Editing a nanobody against Paenibacillus FliT

The most distinctive residue of this site on the flagellar protein FliT is a helical glutamate, which the starting nanobody meets with arginines from CDR1 and CDR3 and a phenylalanine alongside. All structures and binding outcomes here are computed predictions, with no affinity measurements behind them.

Target sequence: MKSSAAENLLLELRDITRAISDLDLENEADYESLHSLQYDQAQLREQIDQLSQMKGFSYTESDKSILLECIELEKMNNEAFAQKRQAARMELNRINESRKSKNTYLGEYRQHVGYFIDSQQ

Starting nanobody: QVQLQESGGGLVQAGGSLRLSCVASGRITLGTRFVWFRQAPGKERKFVAAIYDDIDVYAESVKGRFTISRDNAKNTVHLQMNSLKPEDTAVYYCHSFNRDTNVRYWGKGTQVTVSS

Computed backbone of the complex, before any changes:
């Protein structure tokens, strides 16, 4: 009974974590989805935490396997976010280097120079 | 095809009690989890209590004060809320989810207002 409830919650957590993996952070609508999905993760984690505190609770081997999958998905998401931040920083550096150069294309780079993305992402 | 309808909300003084009900119309699939969420003005909805089969869990902020229960004969889920505080003021939503069918339903919510 307890393990069946834990498996249900962990599978839902996995599904939400996979949905985060599928987001395109270049798309502004996906930022709202990211916020909503991360909030749903937090609500599920609270439910799982409360279940795990019950007397006699233990994770089954199936539960542990799903939890490991969730951990790996989170690692992949965090790596993808880090790569996105690194790519954004490299693009900002390229724009700044191009702006400092006097031998070129002021017209062609003004789209990039005038519209920096917030680096909080 | 499940429809959820909450009732039992209202105005109550701090320290008082309310009992919320969520009537599920239509067939309830085995393995469905029922969850009470609440949403205060200007905030995101937040987990309150959940019941799956015989297992009930609670958010820390309501533990010991709220009790979730299920009456399968009446297709009803209850939330008994005791020792109410002004911080419990919110719209309370009944939510159902079945992982095997991946089907979710939400009720329309019932307002609970706790005055000091």
């Amino acid at each position: 009974m307890k393990s069946s409830a834990a498996e249900n919650l962990l599978l839902e957590l996995r599904d939400i974590t996979r949905a985060i993996s599928d987001l395109d952070l270049e798309n502004e609508a996906d930022y709202e989805s990211l916020h909503s999905l991360q909030y749903d993760q937090a609500q599920l984690r609270e439910q799982i935490d409360q279940l795990s505190q019950m007397k006699g609770f233990s994770y089954t081997e199936s539960d542990k396997s799903i939890l490991l999958e969730c951990i790996e998905l989170e690692k992949m998401n965090n790596e993808a976010f880090a790569q996105k931040r690194q790519a954004a920083r490299m693009e900002l550096n390229r724009i700044n280097e191009s702006r400092k150069s006097k031998n070129t294309y002021l017209g062609e780079y003004r789209q990039h120079v005038g519209y920096f993305i917030d680096s909080q992402q | 095809q499940v429809q959820l309808q909450e009732s039992g909300g209202g105005l109550v003084q701090a320290g008082g009690s309310l009992r919320l009900s969520c009537v599920a119309s239509g067939r309830i699939t085995l393995g469905t989890r029922f969850v009470w969420f609440r949403q205060a003005p200007g905030k995101e909805r937040k987990f309150v209590a959940a019941i799956y089969d015989d297992i009930d869990v609670y958010a820390e902020s309501v533990k010991g004060r709220f009790t979730i229960s299920r009456d399968n004969a009446k297709n009803t889920v209850h939330l008994q809320m005791n020792s109410l505080k002004p911080e419990d003021t919110a719209v309370y939503y009944c939510h159902s989810f079945n992982r095997d069918t991946n089907v979710r339903y939400w009720g329309k919510g019932t307002q609970v207002t706790v005055s000091s």

Numbering is sequential along each chain, without an antibody scheme. The glutamate is target E12, and its binder partners are R33, R104 and F97. Binder Y52 in CDR2 rests on target A5 and N8, while the nanobody framework lies along a second helical stretch, from target Y39 to Q53. Each trial edits the incumbent, meaning the best binder so far, and is compared with it.

1. The F97S variant is predicted to lose much of its affinity. In the incumbent, this CDR3 phenylalanine lies against target E12, and with serine the model finds no dependable pose. A small hydroxyl side chain probably cannot replace the broad surface that the ring offers to the glutamate's carbon chain. F97 stays.

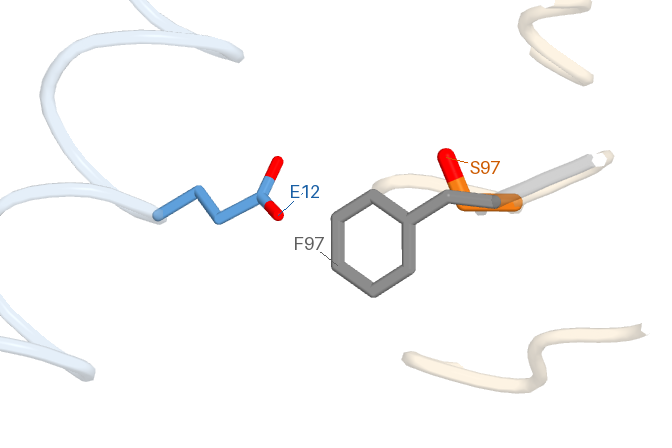
F97S laid onto the earlier pose beside target E12, with the old side chain gray, the new one orange and target residues blue. In every panel, a dashed line is a polar contact in that particular model; some don't hold up in repeat predictions, and the text doesn't count them.

2. Y58I seems to hurt predicted binding badly. This CDR2 tyrosine only grazes target Q50, yet the isoleucine variant has no reliable placement on FliT. So slight a contact does not explain the loss, though the ring may support the nanobody's own structure. The starting design remains the incumbent.

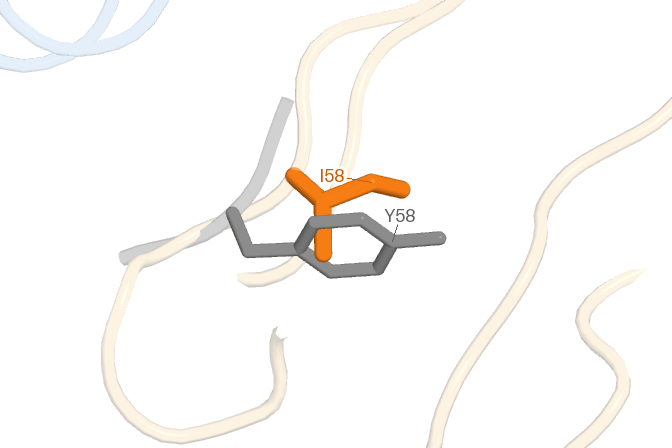
Y58I in close-up, with no target residue near enough to draw.

3. The computed verdict on Y52W is improved binding. The CDR2 tyrosine rests on target A5 and N8. Tryptophan keeps those contacts, reaches target L9 and L51, and hydrogen bonds to the backbone of A5. Binder R33 also gains a hydrogen bond to target Q47. The larger indole seems well suited to spanning the leucines of both helices while offering its NH to the backbone. Y52W is carried forward.

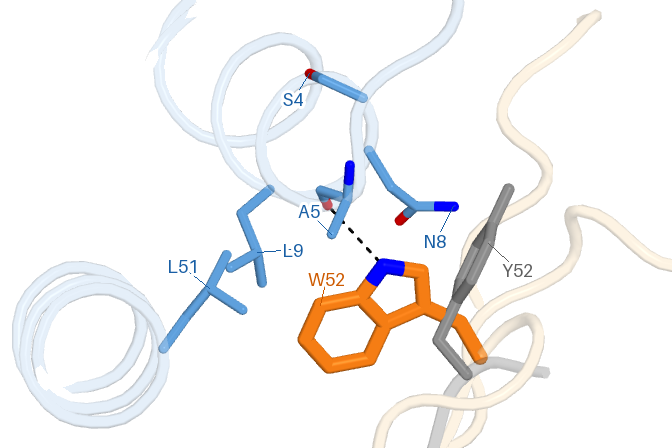
Y52W with target S4, A5, N8, L9 and L51.

4. With R104D, the nanobody is expected to lose a great deal of affinity. In the incumbent, this CDR3 arginine leans on target E12 and forms salt bridges with E12 and D15. The aspartate variant yields no convincing complex, plausibly because it gives up that pairing and brings a negative charge toward an acidic patch. The edit is dropped.

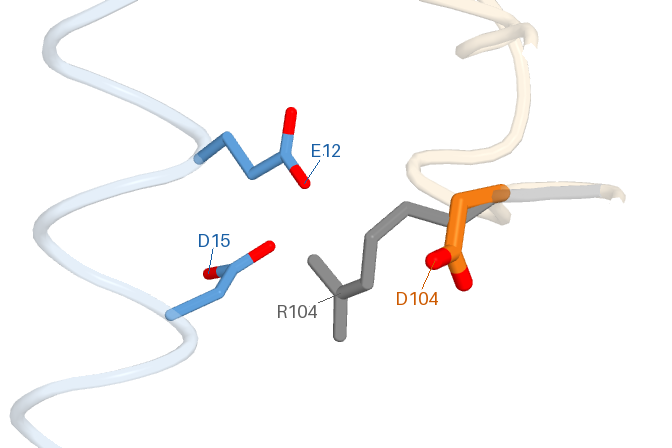
R104D laid onto the earlier pose, with target E12 and D15.

5. F97L appears very damaging to modelled binding. Leucine still touches target E12, as phenylalanine does, so the contacts alone do not account for the drop. Taken with the serine result, it suggests that hydrophobicity is not enough here and that the size or flat shape of the ring matters. F97 is kept.

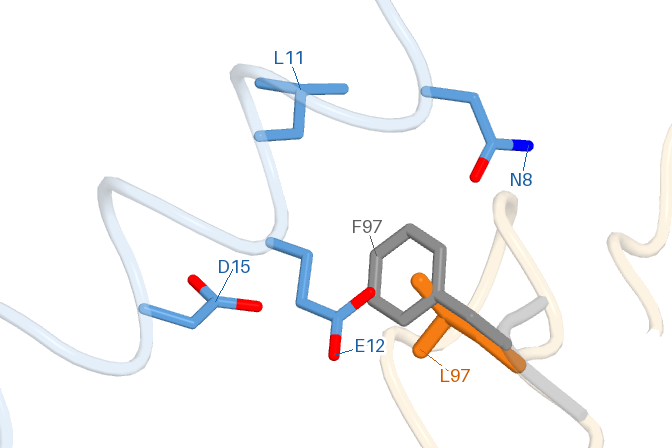
F97L with target N8, L11, E12 and D15.

6. For R104Y, the predicted verdict is sharply reduced binding. The arginine's salt bridges to target E12 and D15 are impossible for tyrosine, and no trustworthy pose emerges. Since a large neutral residue fares poorly just as an acidic one does, the position probably needs positive charge. The incumbent stands.

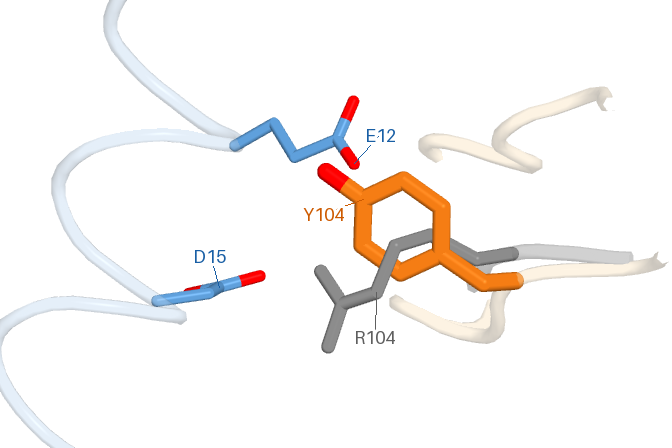
R104Y placed on the earlier pose, next to target E12 and D15.

7. The R104K variant is predicted to gain affinity. Lysine keeps the packing and salt bridge with target E12 but gives up the bridge to D15, while binder R99 picks up a contact with target L11. This fits a need for positive charge at E12, with the D15 pairing dispensable. The contacts do not make clear why lysine outdoes arginine. R104K joins Y52W in the incumbent.

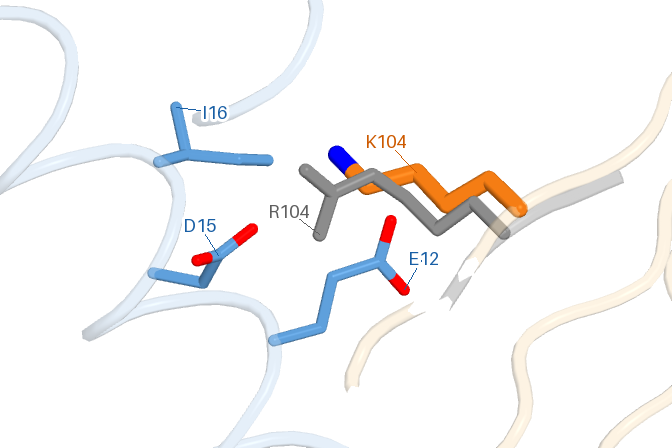
R104K with target E12, D15 and I16.

8. N102L seems to help binding in the model. Both asparagine and leucine at this CDR3 position sit against target D15, and in the variant binder R99 gains a salt bridge to target E7. Leucine offers nothing to a carboxylate's charge, so the benefit may come from better packing on the helix or a small shift of the loop. The incumbent is now Y52W/N102L/R104K.

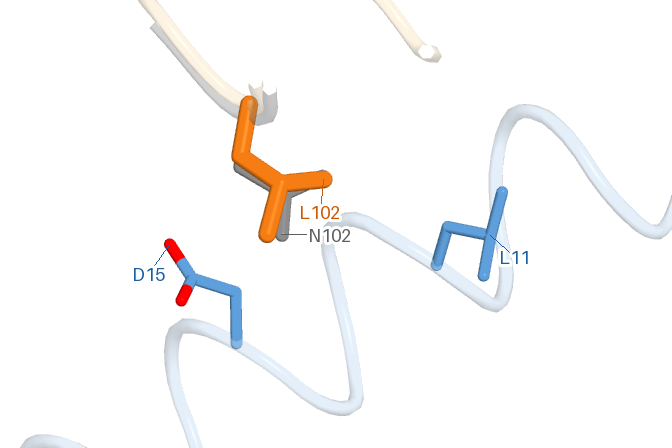
N102L with target L11 and D15.

9. The computed verdict on D56Y is essentially unchanged binding. Aspartate and tyrosine alike only brush target M54, and the neighbouring binder I55 loses its contact with that methionine. This CDR2 position seems too peripheral for either the charge or the ring to count for much. The edit is not adopted.

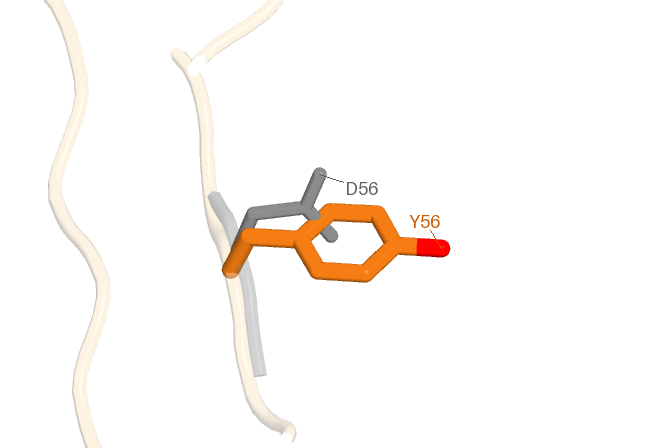
D56Y in close-up, with no target residue within drawing range.

10. The R33E variant is expected to bind far more weakly. This CDR1 arginine is central to the incumbent's interface: it hydrogen bonds to target N8 and Q47, lies against N8 and L9, and forms a salt bridge with E12. With glutamate, the prediction fails to settle on a pose. The likely cause is the loss of the arginine's hydrogen bond donors together with repulsion from E12. R33 stays.

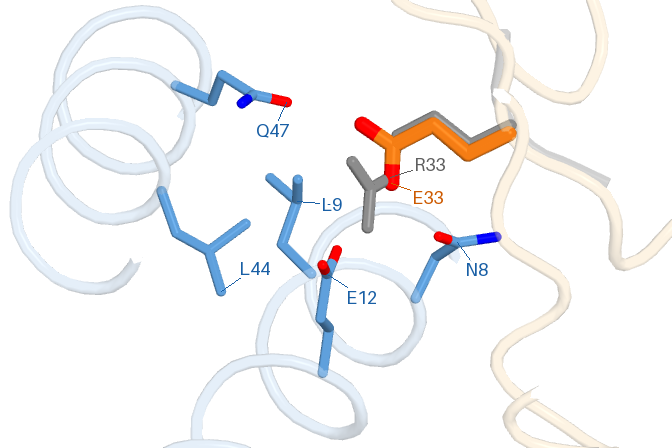
R33E laid onto the earlier pose, among target N8, L9, E12, L44 and Q47.

11. D54T looks harmful to predicted binding. Neither side chain at this CDR2 position holds a lasting contact with FliT, but the interface shifts elsewhere. Binder H95 gains a hydrogen bond to target E12, and binder F97 gains a backbone hydrogen bond to target N8 and a contact with L11. Meanwhile binder R45, W52 and L102 lose their links to target Y39, L51 and D15, respectively. The effect is presumably indirect, perhaps through the shape of the CDR2 turn. D54 is retained.

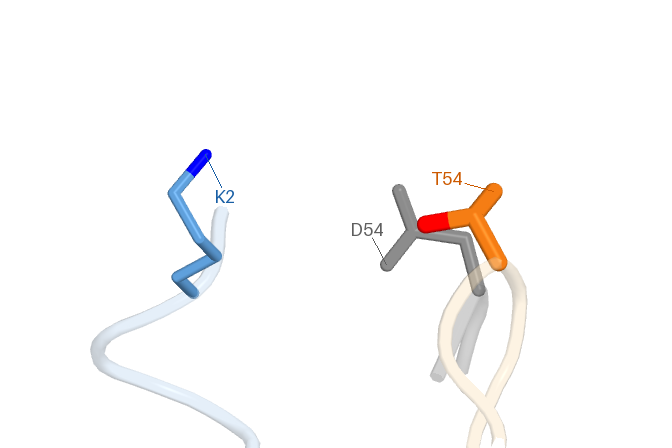
D54T with target K2.

12. On A50L, the modelled verdict is greatly reduced binding. The CDR2 alanine hardly reaches target Q47, whereas leucine presses against it. Binder R33 loses its hydrogen bond to Q47, binder G31 loses its backbone bond to target N8, and binder W52 loses its bond to the A5 backbone while picking up target S4. The extra bulk seems to dislodge its neighbours from better interactions. A50 stays.

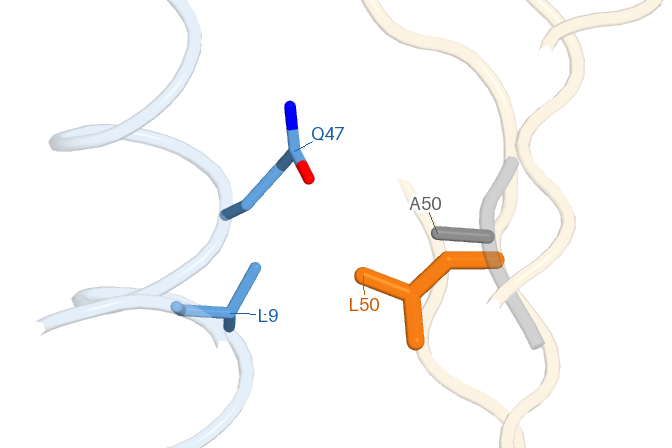
A50L with target L9 and Q47.

13. The I55L variant is predicted to lose affinity. In CDR2, isoleucine contacts target A5 and M54, and leucine adds L51. Binder V35 also reaches target Q47, and binder F97 gains a contact with target L11 and a backbone hydrogen bond to N8. However, binder W52 comes off target L51 and binder L102 comes off target D15. The differently branched side chain may compete with the tryptophan for L51. The incumbent keeps I55.

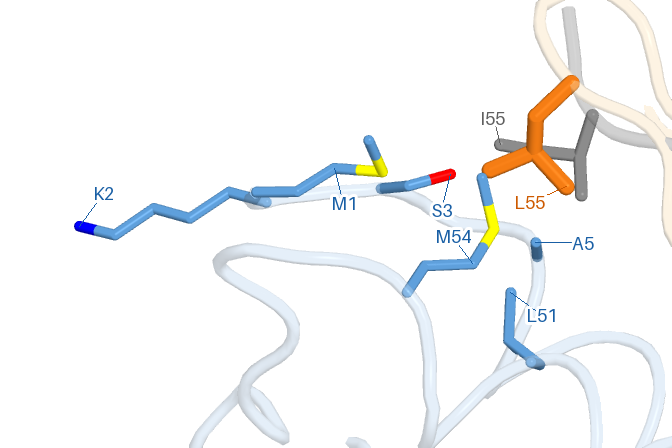
I55L with target M1, K2, S3, A5, L51 and M54.

14. K104N seems to hurt computed binding severely. Lysine forms a salt bridge with target E12, and the shorter, neutral asparagine leaves the nanobody without a credible pose. Polarity alone is apparently insufficient: of the residues tried here, only the long, positively charged ones support the modelled complex. K104 remains.

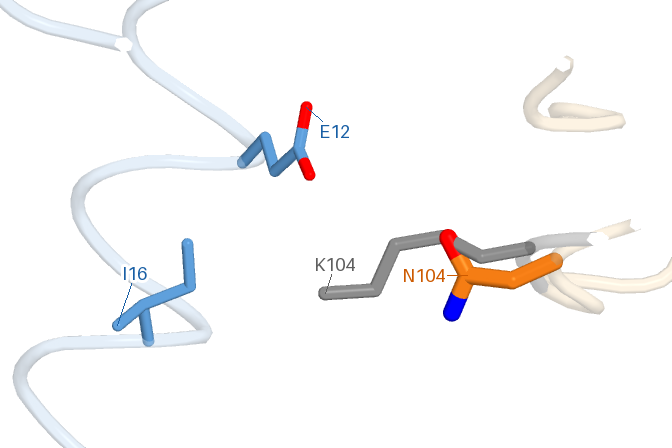
K104N placed on the earlier pose, with target E12 and I16.

15. The predicted verdict on G31D is binding about the same as before. This CDR1 position hydrogen bonds to target N8 through its backbone, and aspartate preserves that bond. The new side chain adds no contact of its own, which fits the neutral result. The incumbent keeps glycine.

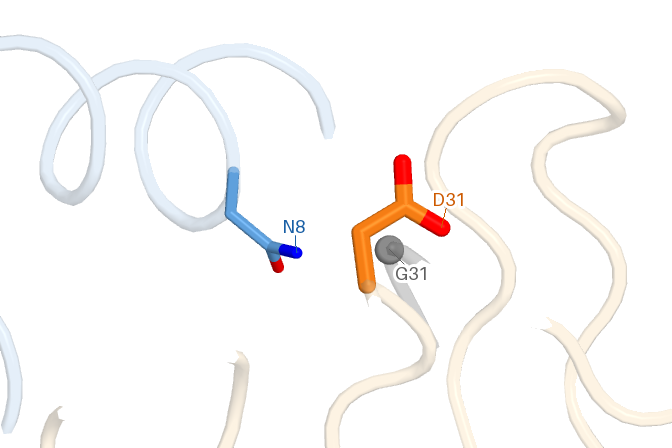
G31D with target N8.

16. With F97H, predicted affinity falls. Phenylalanine in the incumbent covers target N8 and E12, while histidine contacts only E12. Binder R99 moves onto target N8, giving up its salt bridge to E7 and its contact with L11, and binder W52 loses its packing on N8. The setback is milder than those of serine and leucine on their earlier incumbents, so a flat ring may supply part of what is needed, with the larger, nonpolar phenyl fitting best. F97 stays.

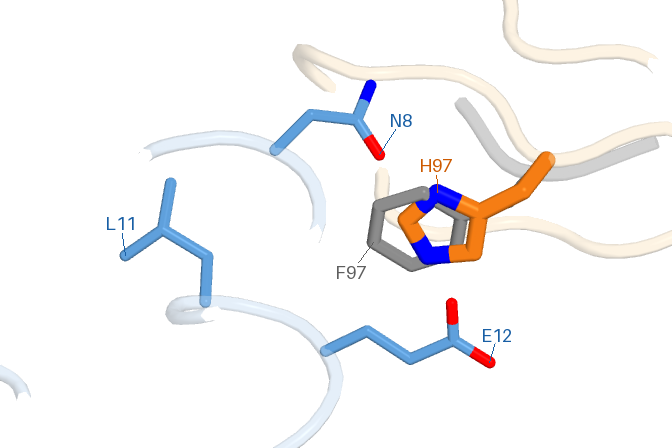
F97H with target N8, L11 and E12.

17. G31L appears to weaken modelled binding. The backbone hydrogen bond to target N8 disappears, and leucine finds no stable contact in its place. Binder W52 also loses its packing on N8, and binder K104 its salt bridge to target E12. New contacts from binder V35 to target Q47, binder H95 to target E12 and the binder F97 backbone to target N8 evidently do not compensate. Since aspartate is tolerated, the trouble is probably leucine's bulk or hydrophobicity disturbing the loop. G31 is kept.

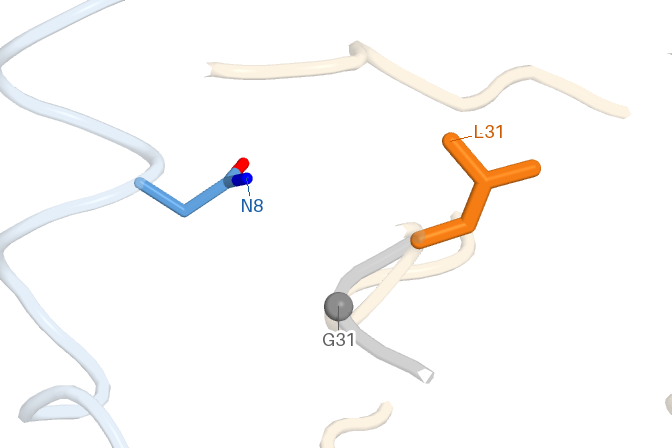
G31L with target N8.

18. The computed verdict on W52H is much weaker binding. Tryptophan spans target A5, N8, L9 and L51 and hydrogen bonds to the A5 backbone, whereas histidine gives no dependable pose. Histidine also has a ring NH, but it is probably too small and polar to cover this patch. That fits the order of tryptophan, then tyrosine, then histidine. W52 stays.

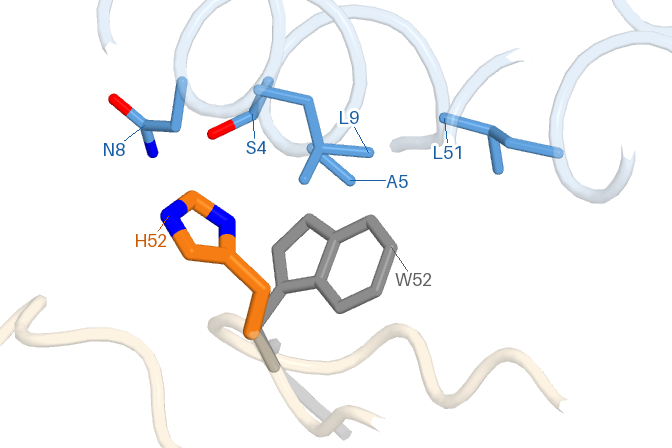
W52H with target S4, A5, N8, L9 and L51.

The best design overall is Y52W/N102L/R104K. It is predicted to bind far better than the starting nanobody, and its interface is modelled with confidence.

Final nanobody: QVQLQESGGGLVQAGGSLRLSCVASGRITLGTRFVWFRQAPGKERKFVAAIWDDIDVYAESVKGRFTISRDNAKNTVHLQMNSLKPEDTAVYYCHSFNRDTLVKYWGKGTQVTVSS

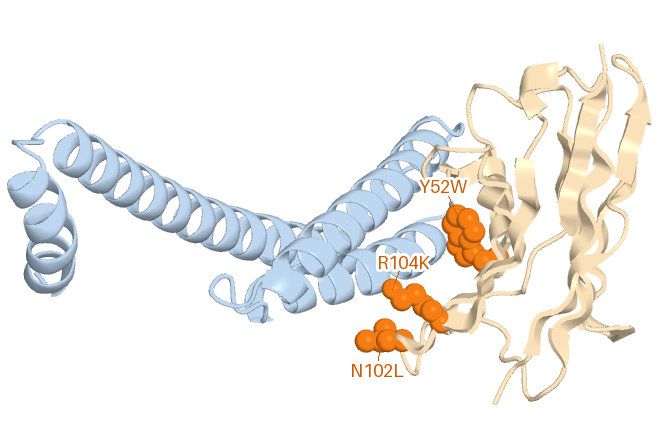
The final complex, with FliT pale blue, the nanobody pale orange and the side chains that differ from the start as orange spheres.

For this target, the predictions favor positive charge and aromatic packing around target E12. On the binder, that means arginine at 33, lysine ahead of arginine at 104, and phenylalanine at 97. They also favor tryptophan at binder 52 to span target A5, N8, L9 and L51, with isoleucine at 55 beside it. Leucine is preferred to asparagine at binder 102, against target D15. Framework residues F37, E44, R45, F47, E60 and K63 contact the stretch from target Y39 to Q50, but no trial tests their importance.

The predictions argue against acidic residues at binder 33 or 104, neutral ones at 104, smaller side chains at 52 or 97, and leucine at 31, 50 or 55. Binder D54 and Y58 are best left in place despite having little direct contact with FliT, while D56Y and G31D are tolerated without benefit. An added contact is a poor bargain in these models when it displaces the ones around target N8, E12 and L51.